# Editing a minibinder against D-aminoacyl-tRNA deacylase

The target was D-aminoacyl-tRNA deacylase from Eremothecium gossypii: MRVVIQRVSQASVVVENKLISSIKTGYMLLVGISTEDTIADIEKSVRKVSGLRLFPDDSNAQWKRSIKDIGGEVLSISQFTLIARTKKGTRPDFHEAQKGHLALEMYDRFLDLLRQELGEKQVQDGEFGAMMSCSLTNEGPVTIIYDTKE

We began with this 69-residue minibinder: GKKMYLSVTLIIRQGDEVRRYSFRLSKNEDDKFDFAEALEIAQSIAARYPGGKAELTMTPVESDDDDDQ

Backbone model:
Amino acid sequence: MRVVIQRVSQASVVVENKLISSIKTGYMLLVGISTEDTIADIEKSVRKVSGLRLFPDDSNAQWKRSIKDIGGEVLSISQFTLIARTKKGTRPDFHEAQKGHLALEMYDRFLDLLRQELGEKQVQDGEFGAMMSCSLTNEGPVTIIYDTKE
Amino acid sequence: GKKMYLSVTLIIRQGDEVRRYSFRLSKNEDDKFDFAEALEIAQSIAARYPGGKAELTMTPVESDDDDDQ
């Protein structure tokens, strides 16, 4: 399981000129889940995202506060390559469609656990399968790539 | 016919300096846009300017295509 973590002061997703999701200070995540990932990988990723201290404290000392400590928000976007193989208007490989469904179930579990950790309203998602326009402002810049298999 | 590209615009603000980068990605071998690749490219550029702000927009766009553009 791979999670690309962007520290942001804002992020948003627009689909067909309509704002789908919008956050202020927090993280924008790109989440890649394969069918071979387990609940243990998801739990590791949730702990990492919630526990990383990438924010300053009240005295502006860097790397002191977690996203949970500051009440920050998360905008999570699934980057699932198995589903990306399904072309619009063509027949998907039946085995690929099954793998995509399983990865989506695991991704939904990731969102559920992250919401349990950070708060239900603190976690927003993109629109699965849609032509999303993603915008963000990375502060720093700060980007962390976390892979549960490394 | 028209083809779809992922248009990536990166604006880096560092003090009073503003730098603009733009590029396009075609779909990957799975016929999908790889947002992670777009972010990695943008991150490698932005890492040259520590202490700044990197404003990134990744938007699917249609482009007229005379076969290889």
């Amino acid at each position: 399981m791979r999670v690309v973590i962007q520290r942001v002061s804002q992020a948003s997703v627009v689909v067909e000129n309509k704002l789908i999701s919008s956050i202020k200070t927090g993280y924008m995540l790109l989440v890649g889940i394969s069918t071979e990932d387990t609940i243990a990988d998801i739990e590791k990723s949730v702990r990492k995202v919630s526990g990383l201290r990438l924010f300053p404290d009240d005295s502006n000392a860097q790397w002191k506060r977690s996203i949970k400590d500051i009440g920050g928000e998360v905008l999570s976007i699934s980057q699932f390559t198995l589903i990306a193989r399904t072309k619009k208007g063509t027949r998907p490989d039946f085995h690929e469609a099954q793998k995509g469904h399983l990865a989506l179930e695991m991704y939904d579990r990731f969102l559920d656990l992250l919401r349990q950790e950070l708060g239900e309203k603190q976690v927003q998602d993109g629109e699965f399968g849609a032509m999303m326009s993603c915008s963000l402002t990375n502060e720093g810049p700060v980007t962390i790539i976390y892979d549960t298999k490394e | 016919g028209k083809k779809m590209y992922l248009s990536v615009t990166l604006i880096i603000r560092q003090g009073d300096e503003v730098r603009r980068y733009s590029f396009r990605l075609s779909k990957n071998e799975d016929d999908k846009f790889d947002f992670a690749e777009a972010l990695e490219i943008a991150q490698s550029i932005a890492a040259r300017y520590p202490g700044g702000k990197a404003e990134l927009t990744m938007t699917p766009v249609e482009s007229d295509d005379d076969d290889d553009q």

The binder's third strand paired with the target's strand around C134 to N138. Its first helix lay across target L30, P141 and T143, while the preceding loop reached Q79, R85 and M131. Every structure and outcome here came from computer prediction, with nothing measured at the bench. Each mutant was compared with the template, the best design up to then. Edited positions always belong to the binder.

## 1. Position 31

We start with D to E at position 31, a loop residue without steady target contact. Predicted binding stayed about the same. The longer acid found no lasting partner either.

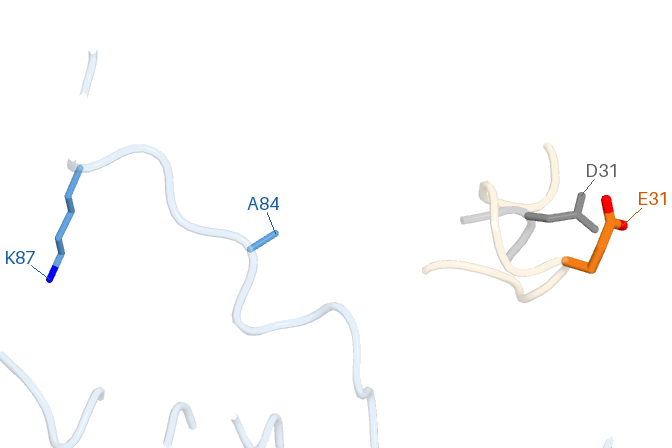
D to E at position 31 near A84 and K87, with the old side chain gray, the new one orange and target residues blue. Each close-up shows one of several predicted models, with close polar atoms joined by dashes; only those that persist from model to model count as bonds in the text.

## 2. Position 32

Its neighbor was also unengaged, and the edit was K to Y at position 32. This was predicted to leave binding essentially unchanged. The ring only grazed target I83. Binder Q43 gained a hydrogen bond to T143, while F33 lost its bond to Q79.

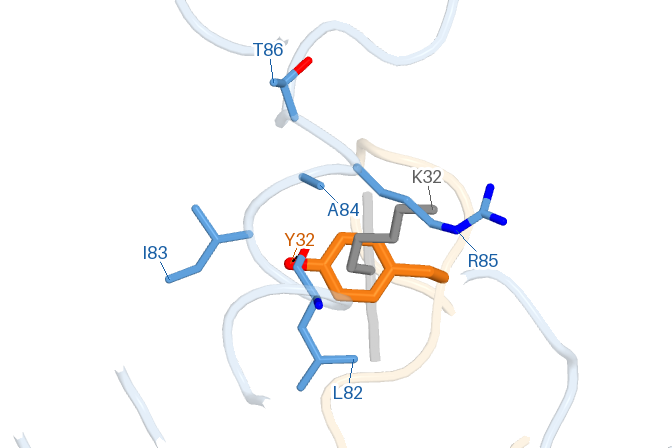
K to Y at position 32, beside target L82 through T86.

## 3. Position 54

A to R at position 54 replaced a strand residue whose backbone bonded to target N138. The edit was predicted to impair binding severely, and the complex could not be modelled reliably. A long, charged side chain may not have fitted here.

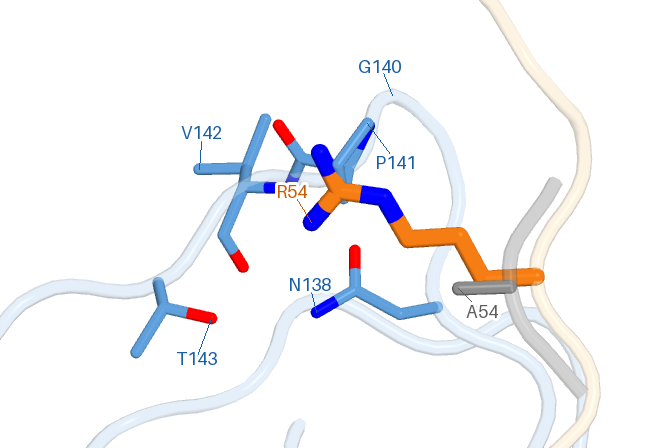
A to R at position 54, overlaid on the template's pose near N138, P141 and T143.

## 4. Position 55

Next came E to V at position 55, where glutamate rested against target T137. Predicted binding fell sharply, leaving no trustworthy pose. Valine usually suits strands, and the contacts offered no explanation.

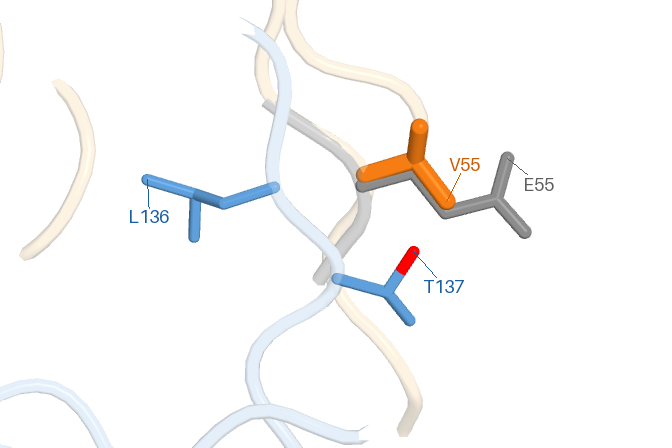
E to V at position 55, with target L136 and T137.

## 5. Positions 30, 33 and 39

This mutant combined D to N at position 30, F to I at position 33 and L to R at position 39. D30 had formed a salt bridge with target R85, F33 had touched Q79 and M131, and L39 had met L30. Together they were predicted to impair binding greatly, with the binder's placement uncertain. Burying arginine among hydrophobic residues was one possible cause.

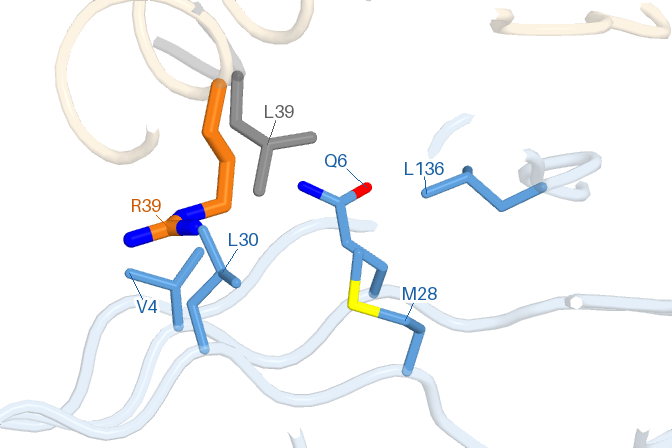
L to R at position 39, overlaid on the template's pose near V4, L30 and L136.

## 6. Position 53

K to H at position 53 removed a lysine that lay against target E139 and formed a salt bridge with it. A large loss of binding was predicted, without a dependable pose. Histidine, shorter and mostly neutral, probably could not replace that pairing.

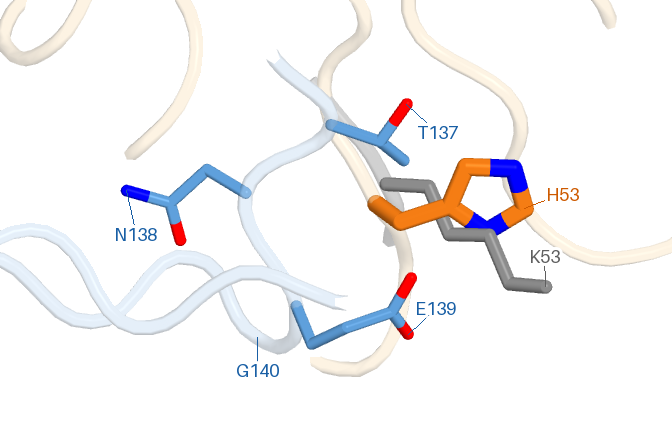
K to H at position 53, beside target T137 through G140.

## 7. Position 56

L56 met target L136 through both a backbone hydrogen bond and hydrophobic contact. The edit, L to Y at position 56, was predicted to impair binding. No convincing pose emerged, but the ring may have been too bulky.

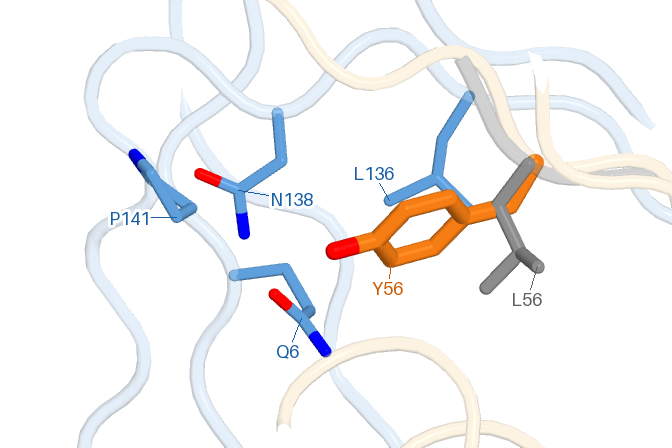
L to Y at position 56, near Q6, L136 and N138.

## 8. Position 32

Back at the unengaged loop lysine, we had K to P at position 32. This was predicted to improve binding, and it became the template. Proline nestled against target T81 and binder F35 reached I77, although F33 lost Q79 and M131. Proline restricts the backbone, so it may have steadied the loop.

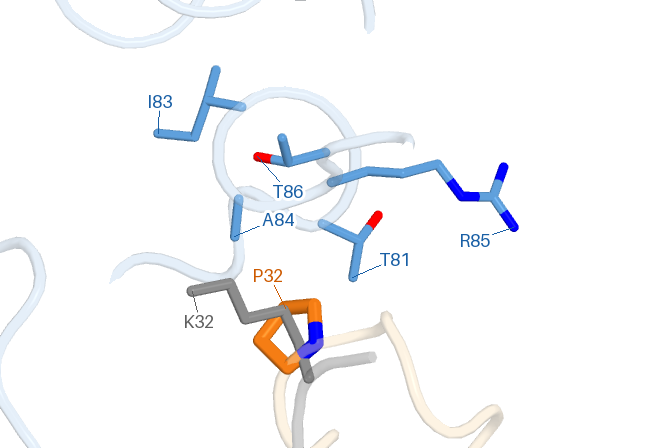
K to P at position 32, with T81, I83 and R85.

## 9. Positions 39, 52 and 55

Here we had L to I at position 39, G to M at position 52 and E to L at position 55. L39 had touched target Q6 and L30, G52 had bonded to G140's backbone, and E55 had met T137. The combination was predicted to impair binding. I39 kept its contacts, but M52 and L55 only brushed the target, and the bonds from position 52 to G140 and T57 to S135 disappeared. Losing glycine's flexibility may have mattered, though no edit was isolated.

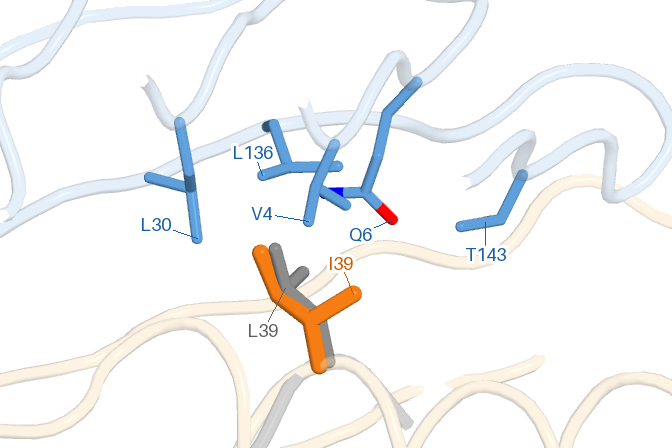
L to I at position 39, among Q6, L30 and L136.

## 10. Position 56

L to F at position 56 again replaced the leucine paired with target L136. The prediction was much weaker binding. Yet phenylalanine kept both interactions, and binder F33 regained Q79 and M131. The contacts did not explain the loss, though crowding was plausible.

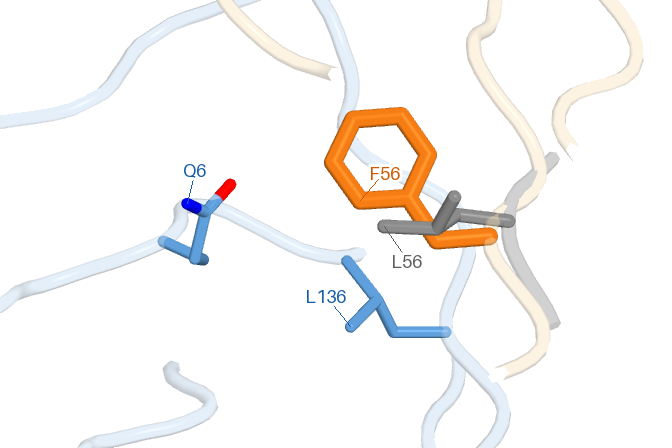
L to F at position 56, with Q6 and L136.

## 11. Position 54

A to P at position 54 altered the alanine bonded to target N138. It was predicted to impair binding. That bond survived, but binder G51 and G52 lost their bonds to G140, and A46 left P141. Proline probably distorted the start of the strand.

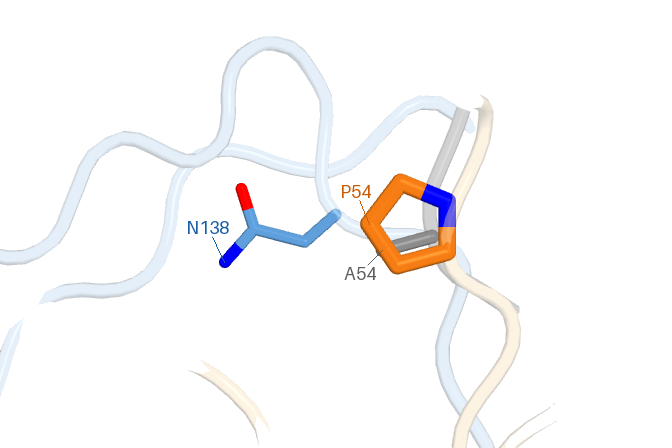
A to P at position 54, opposite N138.

## 12. Position 39

L to V at position 39 shortened the helix residue touching target Q6 and L30. Binding was predicted to improve, and valine joined P32 in the template. It kept both partners, while binder K53 gained contact with T137. Perhaps the smaller side chain let the helix settle more comfortably.

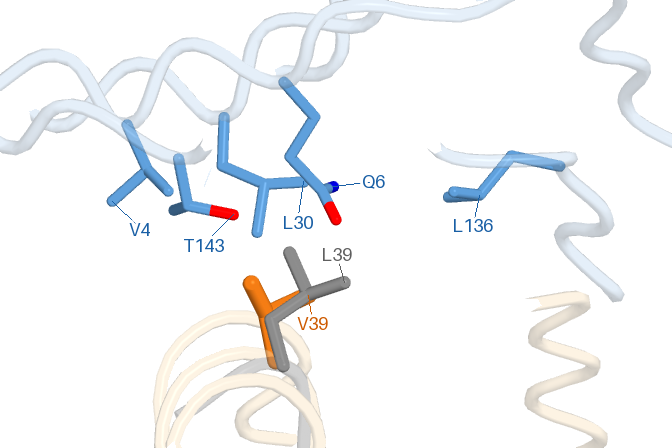
L to V at position 39, among V4, Q6 and L30.

## 13. Position 34

D to N at position 34 neutralized a loop residue that skimmed target Q79 and T81. The predicted effect on binding was negligible. Asparagine made no steady contact and binder P32 slipped off T81, suggesting that neither touch was essential.

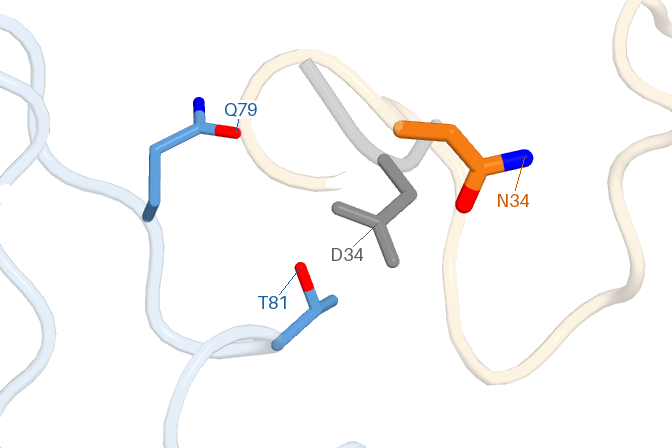
D to N at position 34, near Q79 and T81.

## 14. Position 60

P to N at position 60 changed the proline lying against target M131 and M132. This was predicted to impair binding heavily. Asparagine still touched M131 and added a backbone bond to M132. Proline's rigid, nonpolar ring was apparently worth more.

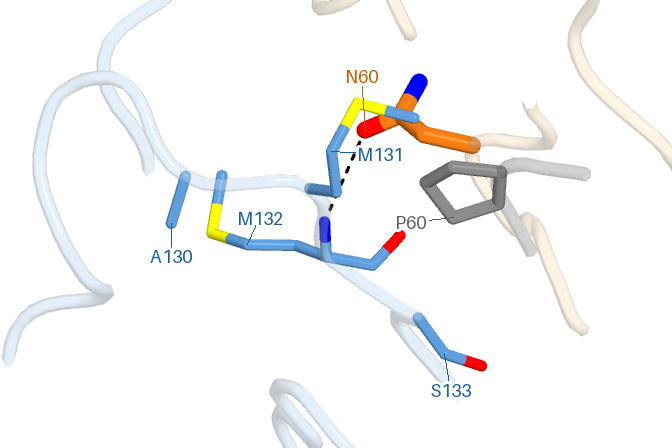
P to N at position 60, beside A130 through S133.

## 15. Positions 32, 39 and 54

This mutant carried P to K at position 32, V to F at position 39 and A to Y at position 54. The old residues had met target F80 and T81, Q6 and L30, and N138, respectively. Predicted binding dropped steeply. F39 additionally reached L136, and Y54's side chain bonded to Q6 and N138. However, K32 lost contact, as did F35's backbone with Q79, A46 with P141 and G51 with G140. The rings may have wedged the partners apart, but the reverted proline confounded that reading.

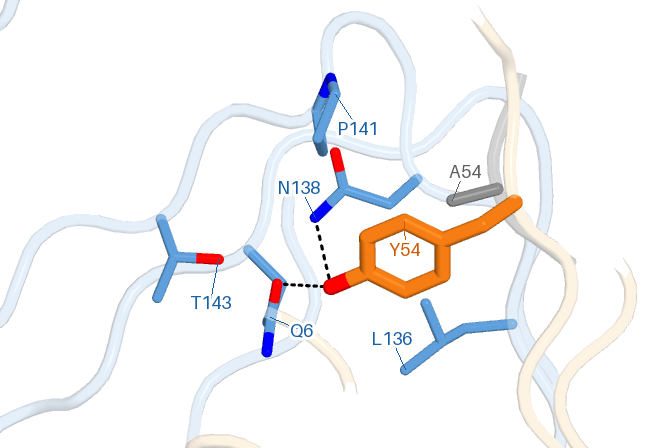
A to Y at position 54, near Q6, N138 and P141.

## 16. Positions 35, 40 and 55

Now take F to Y at position 35, E to L at position 40 and E to V at position 55. F35 had touched target L30, Q79, M132 and C134, E40 had met I145, and E55 had met T137. The set was predicted to improve binding and became the template.

Y35 left L30 but added a hydrogen bond to M132's backbone, presumably through its hydroxyl. L40 gave I145 a hydrophobic partner, and V55 stayed against T137. Binder A36 gained Q79, while T57 and T59 lost S135 and S133. No single edit could take the credit, and V55, so damaging alone in the earlier prediction, evidently depended on context.

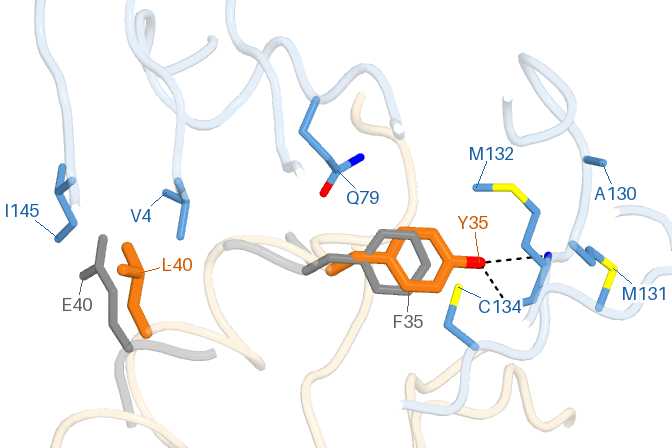
F to Y at position 35 and E to L at position 40, with Q79, M132, C134 and I145.

## 17. Positions 39, 56 and 60

V to I at position 39 came with L to K at position 56 and P to L at position 60. The originals had contacted target Q6 and L30, L136, and M131 through S133, respectively. These edits were predicted to impair binding drastically, and the pose was unresolved. A charge beside L136 or the missing proline could have been responsible.

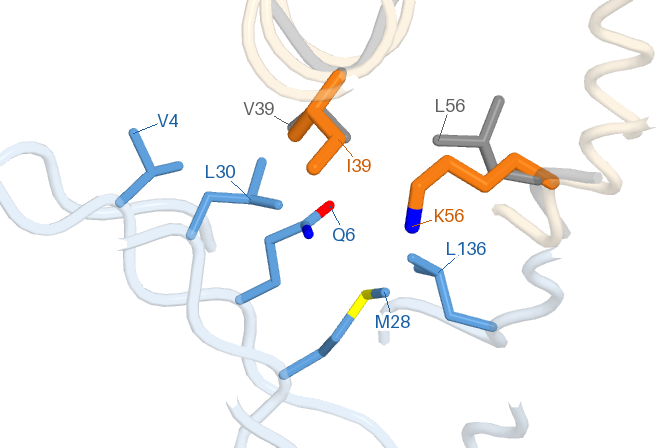
L to K at position 56 and V to I at position 39, overlaid on the template's pose near Q6, L30 and L136.

## 18. Position 56

L to F at position 56 was repeated on the current template, where leucine still paired with target L136. Once more it was predicted to impair binding. The L136 interactions remained and binder M58 gained side-chain contact with C134, so a poor fit for the ring remained only an inference.

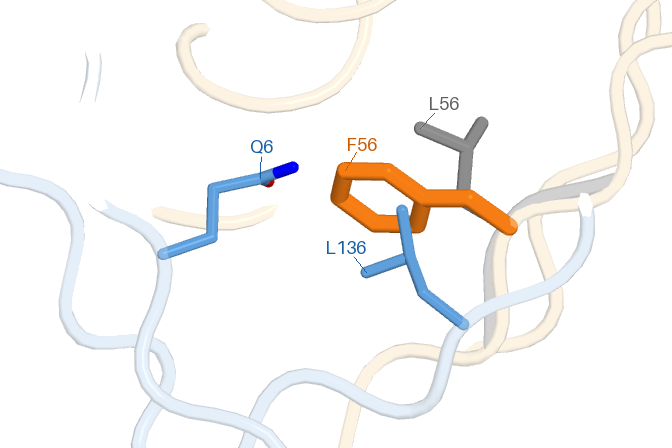
L to F at position 56 in the later template, with Q6 and L136.

## What this target wants

Mutant 16 was the best overall, with a confidently modelled interface and far better predicted binding than the start. It carried P32, Y35, V39, L40 and V55: GKKMYLSVTLIIRQGDEVRRYSFRLSKNEDDPFDYAEAVLIAQSIAARYPGGKAVLTMTPVESDDDDDQ

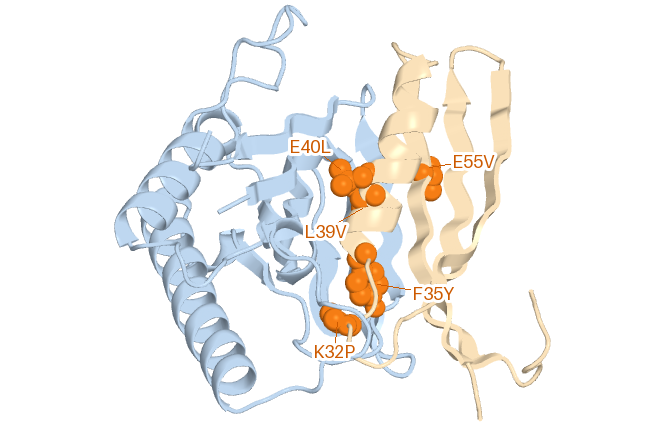
The final complex, with the target pale blue, the binder pale orange and the changed side chains as orange spheres.

The predictions favored a binder strand whose backbone paired with target C134, L136, N138 and G140. Along it, they preferred glycines at the entrance, K53 beside E139, a small A54, an aliphatic L56 against L136, and P60 beside M131 and M132.

On the helix, they favored a compact hydrophobic V39 facing Q6 and L30. Y35 reaching M132 and L40 against I145 were supported only as a set with V55. The preceding loop did best with P32 and tolerated conservative edits at 31 and 34.

The predictions argued against rings at 56, bulk or proline at 54, and giving up K53 or P60. Positive charges at 39 and 56 were suspect, though tested only in combinations. Extra contacts alone did not ensure better predicted binding, and the fit of each side chain seemed to matter more.